Nanobody variants against a DUF1795 domain-containing protein

The target is a DUF1795 domain-containing protein from Frischella perrara.

Target sequence: MNQQAQLYTYQFNEGQLILPEAYQDDSVQILKLPHKQANLIITRTILKAQQTEDSYFKQQIALLKKEMRHLIVGDRVMTTLGGEKAIEAKQVQIQFENKGVVLYQFLLTTVRPDSSHLLVLTYSQPRPLTEADNQCWQAIKDSFIPA

Starting nanobody (the binder), numbered sequentially along the chain: QVQLVESGGGSVQAGGSLRLSCAASGNISSVYAYGWFRQAPGKEREGVAALNLVYDITYYADSVKGRFTVSLDNAKNTVYLQMNSLKPEDTALYYCAASSRYYPYGSLDPDDWDYWGQGTQVTVSA

Modelled complex:
């Protein structure tokens, strides 16, 4: 039986590294869309033992409710991330005022079955979301290809 | 790596005020949040106040909301905690913390924070 140390490949935009142990990827992508004056933020979170995707979401909204003015949380709906090989996700529209600026967001969360790894996509802009923004957001979601 | 150095702790009578400072240095461009935590004797470390740098959102524990204010001076890379209307129950060792992990809006759970200062004592006498 082979008893040698297990090696772990980490892939990123510039290439890959081989690491001597399992790792937790806590990286954040902040993508600026300058013509739309919007951001797309991609984050990763490990859910704690007693935490679910829904309880995580509720805790985040509770923090906003306590601190932000004019919070509006739309219906949280089932959606898909990707096209032909789509994965299940939940999405909500959120708006709130912080220090005189109103932010309008699409927030998408997903966690695969049997996983504690939560993926969050947040599209955020300082203007109300229009039908064109919905179409842009849908195209972004449809473009997802799972690794 | 991020280094955090707290100052401004001390003793004060109930009803008084203190301002804590936390100078941040090192790889601070990777920090997405600063926070203040405290630990009273015989108790677990608890979140007090935090600042999400991406959306400039501040959050507070219920026990301090309206009395404490967290802020950041970007020019000095210094985080402040203004503590007003202090109570004996606020007596604790206060820690500055930073996170290079992003949360959509925030967290006051100590397990979500990466870097810690050594703490500064605040004592509030009746």
């Amino acid at each position: 039986m082979n008893q040698q140390a297990q090696l772990y490949t980490y892939q990123f935009n510039e290439g890959q590294l081989i690491l001597p142990e399992a790792y937790q990827d806590d990286s954040v992508q902040i993508l600026k869309l300058p013509h739309k004056q919007a951001n797309l933020i991609i984050t990763r979170t490990i859910l704690k033992a007693q935490q679910t995707e829904d309880s995580y979401f509720k805790q985040q909204i509770a923090l906003l409710k306590k601190e932000m003015r004019h919070l509006i949380v739309g219906d949280r709906v089932m959606t898909t991330l990707g096209g032909e090989k789509a994965i299940e996700a939940k999405q909500v529209q959120i708006q709130f005022e912080n220090k005189g600026v109103v932010l309008y967001q699409f927030l998408l969360t997903t966690v695969r079955p049997d996983s504690s790894h939560l993926l969050v996509l947040t599209y955020s802009q300082p203007r109300p979301l229009t039908e064109a923004d919905n179409q842009c957001w849908q195209a972004i979601k449809d473009s997802f290809i799972p690794a | 790596q991020v280094q955090l150095v707290e100052s401004g702790g001390g003793s004060v009578q109930a009803g008084g005020s203190l301002r804590l400072s936390c100078a941040a240095s090192g790889n601070i461009s990777s920090v997405y949040a600063y926070g203040w935590f405290r630990q009273a004797p015989g108790k677990e470390r608890e979140g007090v106040a935090a600042l999400n740098l991406v959306y400039d959102i501040t959050y507070y524990a219920d026990s301090v909301k309206g009395r404490f204010t967290v802020s950041l001076d970007n020019a000095k890379n210094t985080v402040y905690l203004q503590m007003n209307s202090l109570k004996p129950e606020d007596t604790a060792l206060y820690y500055c913390a930073a996170s290079s992990r992003y949360y959509p809006y925030g967290s006051l759970d100590p397990d979500d924070w990466d870097y810690w200062g050594q703490g500064t004592q605040v004592t509030v006498s009746a």

All structures and binding changes here are computed predictions, not experimental observations.

Variant 1. If built with phenylalanine in place of Ile57 and glutamate in place of Pro104, would the binder beat the starting design? Result: Most likely, yes; predicted binding improves. In CDR2, Phe57 keeps isoleucine's contact with target Met68 and trades target Phe96 for Leu63 and Asn98. In CDR3, proline rested against the target's helical Tyr56 and Gln60. Glu104 hydrogen-bonds to those residues through its backbone and reaches the target's strands, bonding to Thr43 and Thr122 and touching Leu107. Either replacement could explain the gain, and both enter the parent sequence, the best design so far.

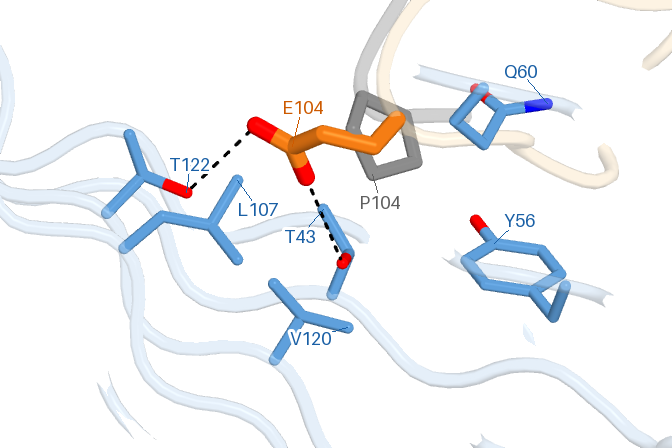
Glutamate (orange, new) in place of binder Pro104 (gray, old), with target Thr43, Tyr56, Gln60, Leu107, Val120 and Thr122 (blue). Dashes in these pictures mark polar contacts in a single prediction; the discussion ignores those that don't recur across predictions.

Variant 2. How do lysine in place of Tyr32 and phenylalanine in place of Tyr102 affect binding? Result: Neutrally; predicted binding is about the same. In CDR1, Tyr32 lay against target Val28 and hydrogen-bonded to its backbone, whereas lysine bonds to the backbone of target Asp26. Phe102 also leaves Val28 but keeps the contacts with target Thr43 and Thr45. Binder Val54 now meets Val28, perhaps compensating. The parent sequence stays.

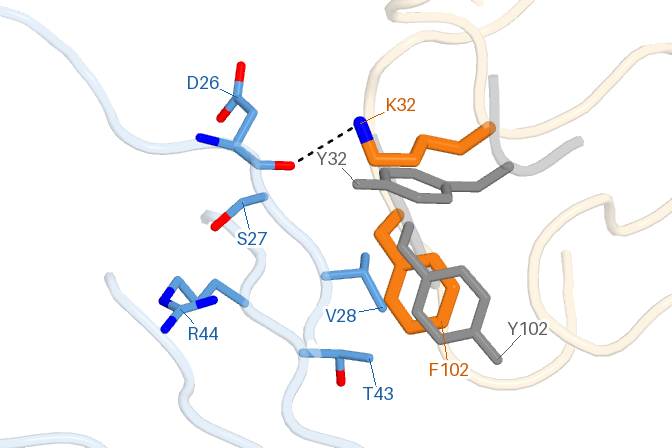
Lysine and phenylalanine in place of binder Tyr32 and Tyr102, beside target Asp26, Ser27, Val28, Thr43 and Arg44.

Variant 3. Is there any binding penalty from leucine in place of Glu104? Result: None; the model predicts a bonus. Glutamate's hydrogen bonds to target Thr43 and Thr122 disappear, but leucine nestles against target Tyr56, Gln60, Leu107 and Val120. This pocket between helix and strands is largely hydrophobic, so it probably suits a nonpolar side chain better than a charge that must shed water to enter. Leu104 joins the parent sequence.

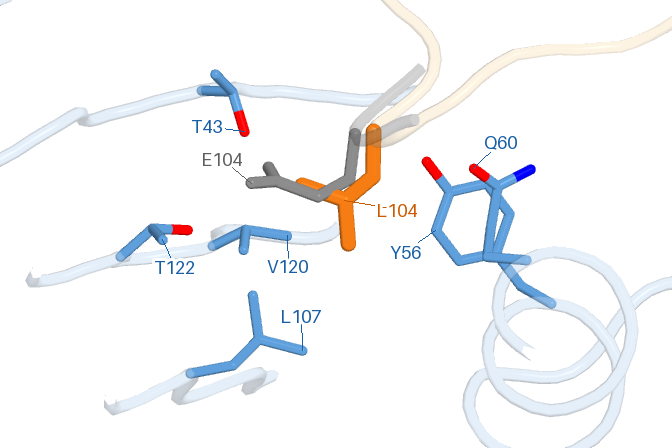
Leucine in place of binder Glu104, among target Thr43, Tyr56, Gln60, Leu107, Val120 and Thr122.

Variant 4. With Leu104 present, could lysine in place of Tyr32 and phenylalanine in place of Tyr102 weaken the interaction? Result: Unlikely; it is predicted to stay similar. Lys32 keeps tyrosine's hydrogen bond to the target Asp26 backbone and still touches target Val28, though the bond to that residue's backbone goes. Phe102 again gives up Val28 while holding target Thr43 and Thr45. The hydroxyl of Tyr102 seems dispensable. Neither replacement is kept.

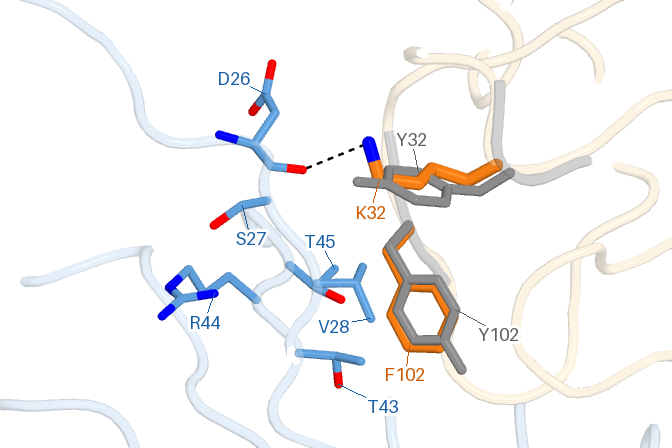
Lysine and phenylalanine in place of binder Tyr32 and Tyr102, near target Asp26, Ser27, Val28, Thr43, Arg44 and Thr45.

Variant 5. Would a binder with arginine in place of Tyr59 and threonine in place of Leu104 outdo the parent sequence? Result: Probably not; it is predicted to fall far short. In the parent, CDR2's Tyr59 lies against the target's helical Leu63 and Glu67, and Leu104 fills its pocket. The variant cannot be placed reliably, so its contacts are unknown. Losing an aromatic ring and shortening the pocket residue could each hurt. Both replacements are dropped.

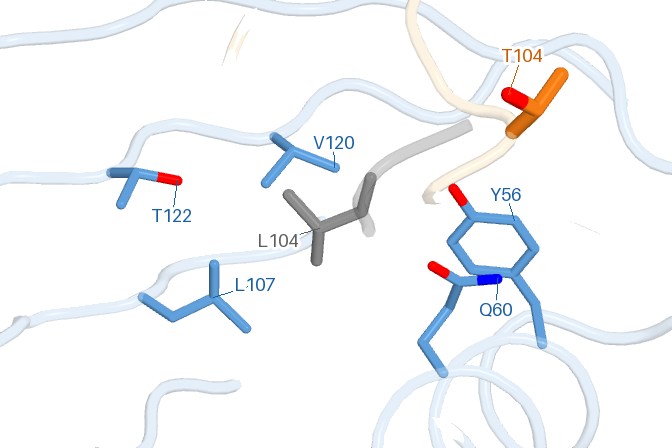
Threonine in place of binder Leu104, laid onto the parent's pose, with target Tyr56, Gln60, Leu107, Val120 and Thr122.

Variant 6. What is the effect of threonine in place of Ser100? Result: Neutral; computed binding is essentially unaltered. Either side chain at this CDR3 position only grazes target Asp26, so the added methyl group apparently has little to act on. The parent sequence keeps serine.

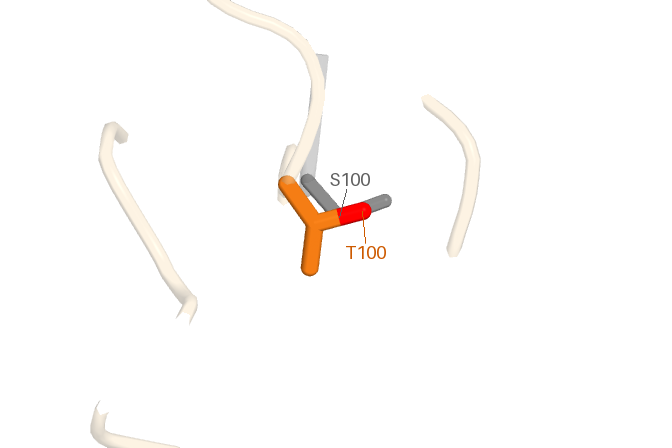
Threonine in place of binder Ser100, with no target residue close enough to be drawn.

Variant 7. Does histidine in place of Gly106 carry a binding penalty? Result: Yes, a large predicted penalty. Gly106, in CDR3, makes a backbone hydrogen bond to target Gln60, and with histidine the model finds no dependable arrangement of the complex. A side chain here may crowd the target helix or disturb a loop shape that glycine's flexibility allows. Glycine stays.

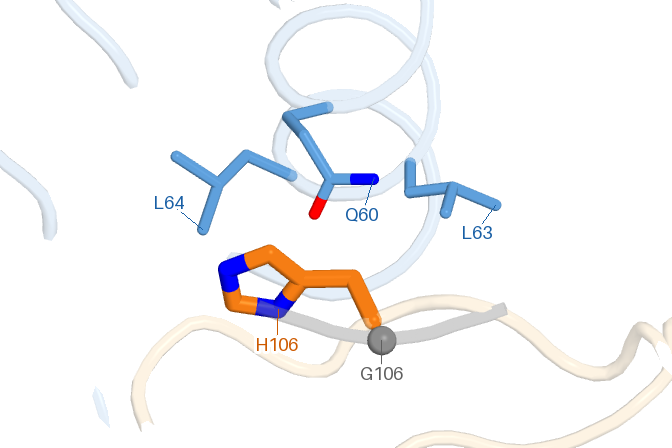
Histidine in place of binder Gly106, beside target Gln60, Leu63 and Leu64.

Variant 8. Could glutamine in place of Tyr102 and phenylalanine in place of Tyr105 weaken the interaction? Result: Unlikely; they are predicted to strengthen it. Gln102 retains tyrosine's contacts with target Val28, Thr43 and Thr45 and adds hydrogen bonds to the backbones of target Asp26, Ser27 and Arg44. Its amide can both donate and accept, which suits exposed backbone. Phe105 loses tyrosine's hydrogen bond to target Gln105 and contact with target Phe96, but stays against the helix at Gln60 and Leu64 and adds Ile61. Binder Tyr55 also gains target Thr43 and Thr122. The credit cannot be divided, and both replacements enter the parent sequence.

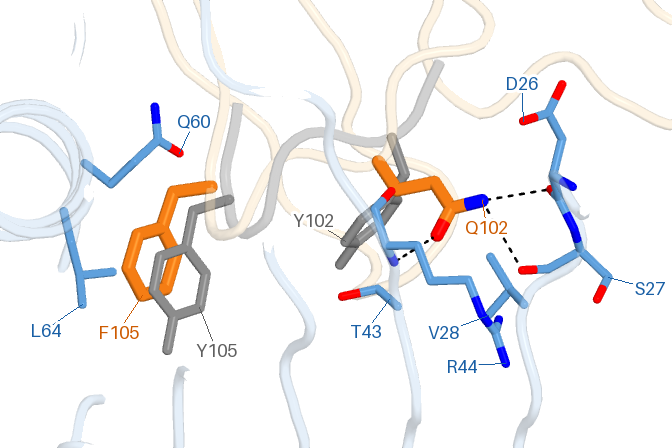
Glutamine and phenylalanine in place of binder Tyr102 and Tyr105, with target Asp26, Ser27, Val28, Thr43, Arg44, Gln60 and Leu64.

Variant 9. Would proline in place of Gly106 and serine in place of Asp112 give a better binder than the parent sequence? Result: Probably not; predicted binding is much poorer. Neither new residue holds a stable contact with the target. The backbone bond from position 106 to target Gln60 vanishes, plausibly because proline is rigid and lacks an amide hydrogen. Uncharged serine cannot keep Asp112's salt bridge to target Lys48. Either loss could matter, and neither replacement is kept.

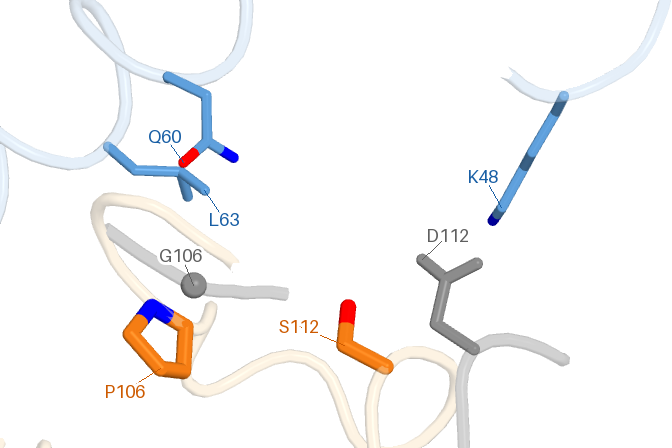
Proline and serine in place of binder Gly106 and Asp112, with target Lys48, Gln60 and Leu63.

Variant 10. How do glutamate in place of Asp56 and leucine in place of Gly106 affect binding? Result: Unfavourably; predicted binding suffers. In CDR2, Glu56 preserves aspartate's salt bridge to target Lys99 and backbone bond to target Asn98, though it no longer packs against the lysine. Leu106 still bonds to target Gln60. Elsewhere, binder Tyr59 leaves target Leu63 and binder Asp62 loses its salt bridge to target Lys66. Bulk at 106 may disturb the fit along the helix, but glutamate could share the blame. The parent sequence stands.

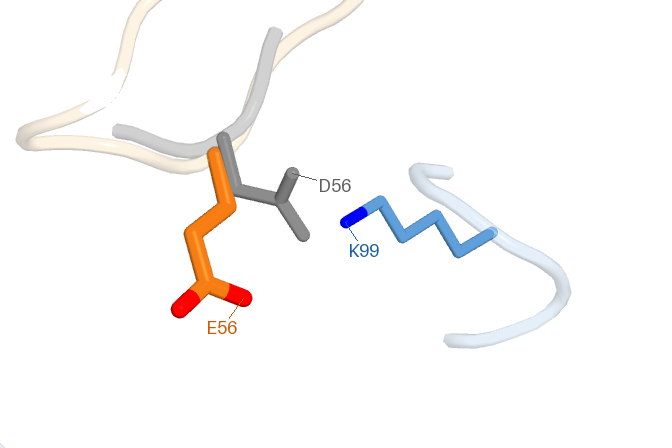
Glutamate in place of binder Asp56, next to target Lys99.

Variant 11. Is there a binding penalty from glycine in place of Asp56? Result: Yes, the model predicts one. Aspartate lies against target Lys99, pairs with its charge and makes a backbone bond to target Asn98. Glycine offers just a backbone bond to Lys99. This target loop appears to favour an acidic partner, and Asp56 is retained.

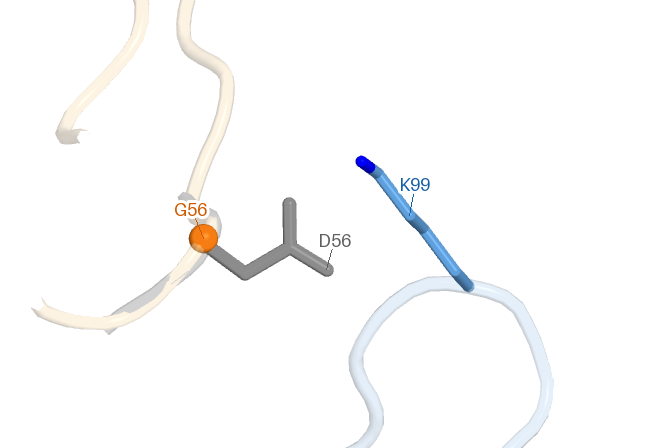
Glycine in place of binder Asp56, next to target Lys99.

Variant 12. Could lysine in place of Tyr32 and phenylalanine in place of Gln102 weaken the interaction? Result: Yes, they likely weaken it, according to the model. Lys32 reproduces tyrosine's contacts with target Asp26 and Val28. Phe102 holds target Thr43 and Thr45, but its ring cannot make glutamine's hydrogen bonds to the target Asp26, Ser27 and Arg44 backbones. The same pair was neutral when it displaced two tyrosines, which suggests that losing glutamine is the cost. The parent sequence is unchanged.

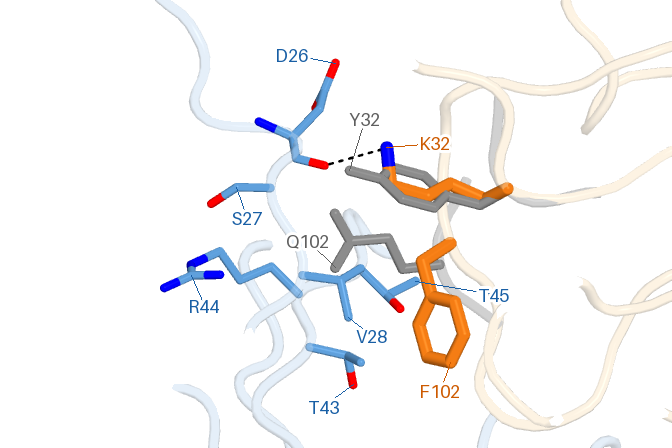
Lysine and phenylalanine in place of binder Tyr32 and Gln102, near target Asp26, Ser27, Val28, Thr43, Arg44 and Thr45.

Variant 13. If built with threonine in place of Tyr32, would the binder beat the parent sequence? Result: Probably not; it is expected to fall short. Tyrosine hydrogen-bonds to the target Asp26 backbone and rests on target Val28, while threonine only brushes Val28. Although it too has a hydroxyl, threonine seems too short to reach across as tyrosine and lysine do. Tyr32 stays.

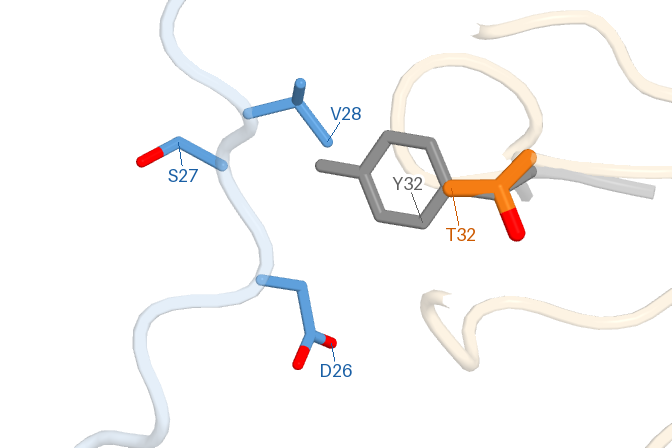
Threonine in place of binder Tyr32, beside target Asp26, Ser27 and Val28.

Variant 14. What is the effect of leucine in place of Tyr32 and proline in place of Leu104? Result: Strongly unfavourable; predicted binding drops sharply. Leu32 touches target Val28 but has no polar tip for the Asp26 backbone. Pro104 still meets target Tyr56 and Gln60, yet loses leucine's backbone bonds to them and its reach to target Phe57 and Leu107. An underfilled pocket and the lost hydrogen bonds may all contribute. Both replacements are set aside.

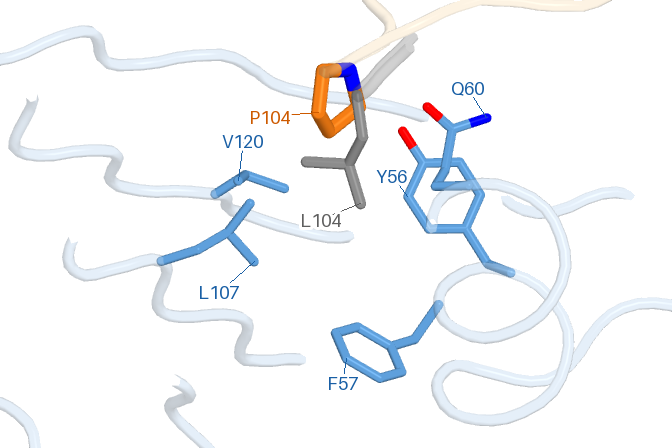
Proline in place of binder Leu104, among target Tyr56, Phe57, Gln60, Leu107 and Val120.

Variant 15. Do isoleucine in place of Val54 and aspartate in place of Gly106 carry a binding penalty? Result: Yes, a heavy one is predicted. In the parent, CDR2's Val54 touches target Val28 and Gly106 bonds to target Gln60. The variant's modelled position is too uncertain for contacts to explain the loss. Earlier results at 106 cast suspicion on aspartate, but isoleucine is not tested alone. Neither is carried forward.

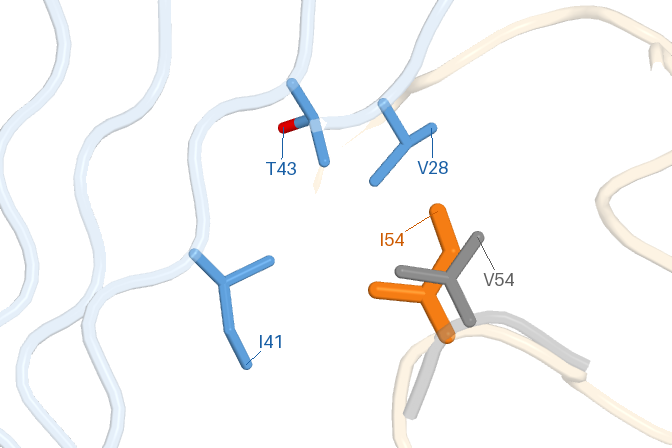
Isoleucine in place of binder Val54, near target Val28, Ile41 and Thr43.

Variant 16. Could phenylalanine in place of Asp56 weaken the interaction? Result: Yes, weaker binding is predicted. The ring only skims target Asn98 and Lys99, and aspartate's salt bridge and backbone bond are gone. As with glycine, the missing charge is a likely cause, and bulk does not make up for it. Asp56 remains.

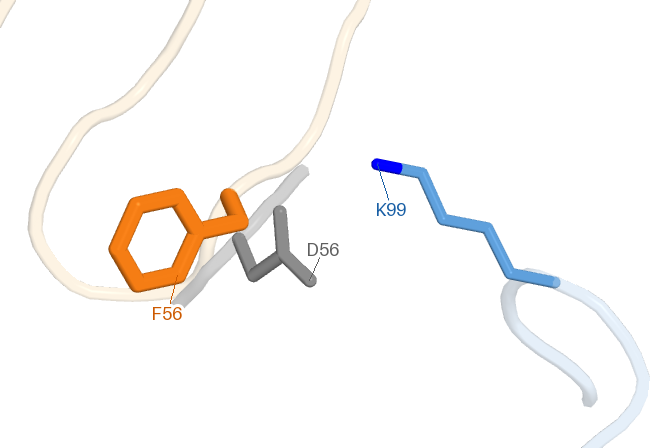
Phenylalanine in place of binder Asp56, next to target Lys99.

The best design overall is variant 8, which carries Phe57, Gln102, Leu104 and Phe105. It is predicted to bind far better than the starting nanobody, with a confidently modelled interface.

Final sequence: QVQLVESGGGSVQAGGSLRLSCAASGNISSVYAYGWFRQAPGKEREGVAALNLVYDFTYYADSVKGRFTVSLDNAKNTVYLQMNSLKPEDTALYYCAASSRQYLFGSLDPDDWDYWGQGTQVTVSA

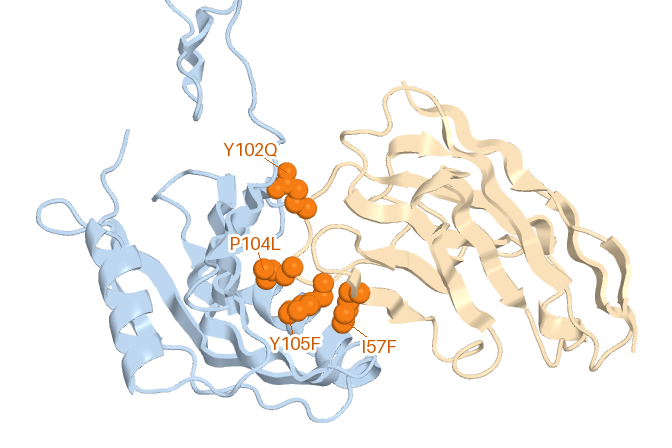
The whole final complex, with the target pale blue, the binder pale orange and side chains that differ from the start as orange spheres.

The predictions favour a CDR3 that combines hydrophobic packing with hydrogen bonds to the target's backbone. Binder position 104 does best with leucine, in the pocket lined by target Tyr56, Phe57, Gln60 and Leu107. Position 102 appears to want glutamine's amide for target Asp26, Ser27 and Arg44. Position 106 favours glycine beside target Gln60, since every variant that replaces it fares worse. Phenylalanines at binder positions 57 and 105 fit against target Met68 and Leu64 respectively, though neither is tested alone.

Around this core, the predictions favour aspartate at binder position 56 for target Lys99, and a long side chain with a hydrogen-bond donor at 32 for the target Asp26 backbone. The modelled interface also uses binder Tyr55 on the target's strands, Tyr59 on its helix, and salt bridges from binder Asp62 to target Lys66, binder Lys65 to target Glu67, and binder Asp109 and Asp112 to target Lys48; their individual worth is untested. The predictions argue against a side chain at 106, a charged or short residue at 104, an uncharged residue at 56 and a short one at 32.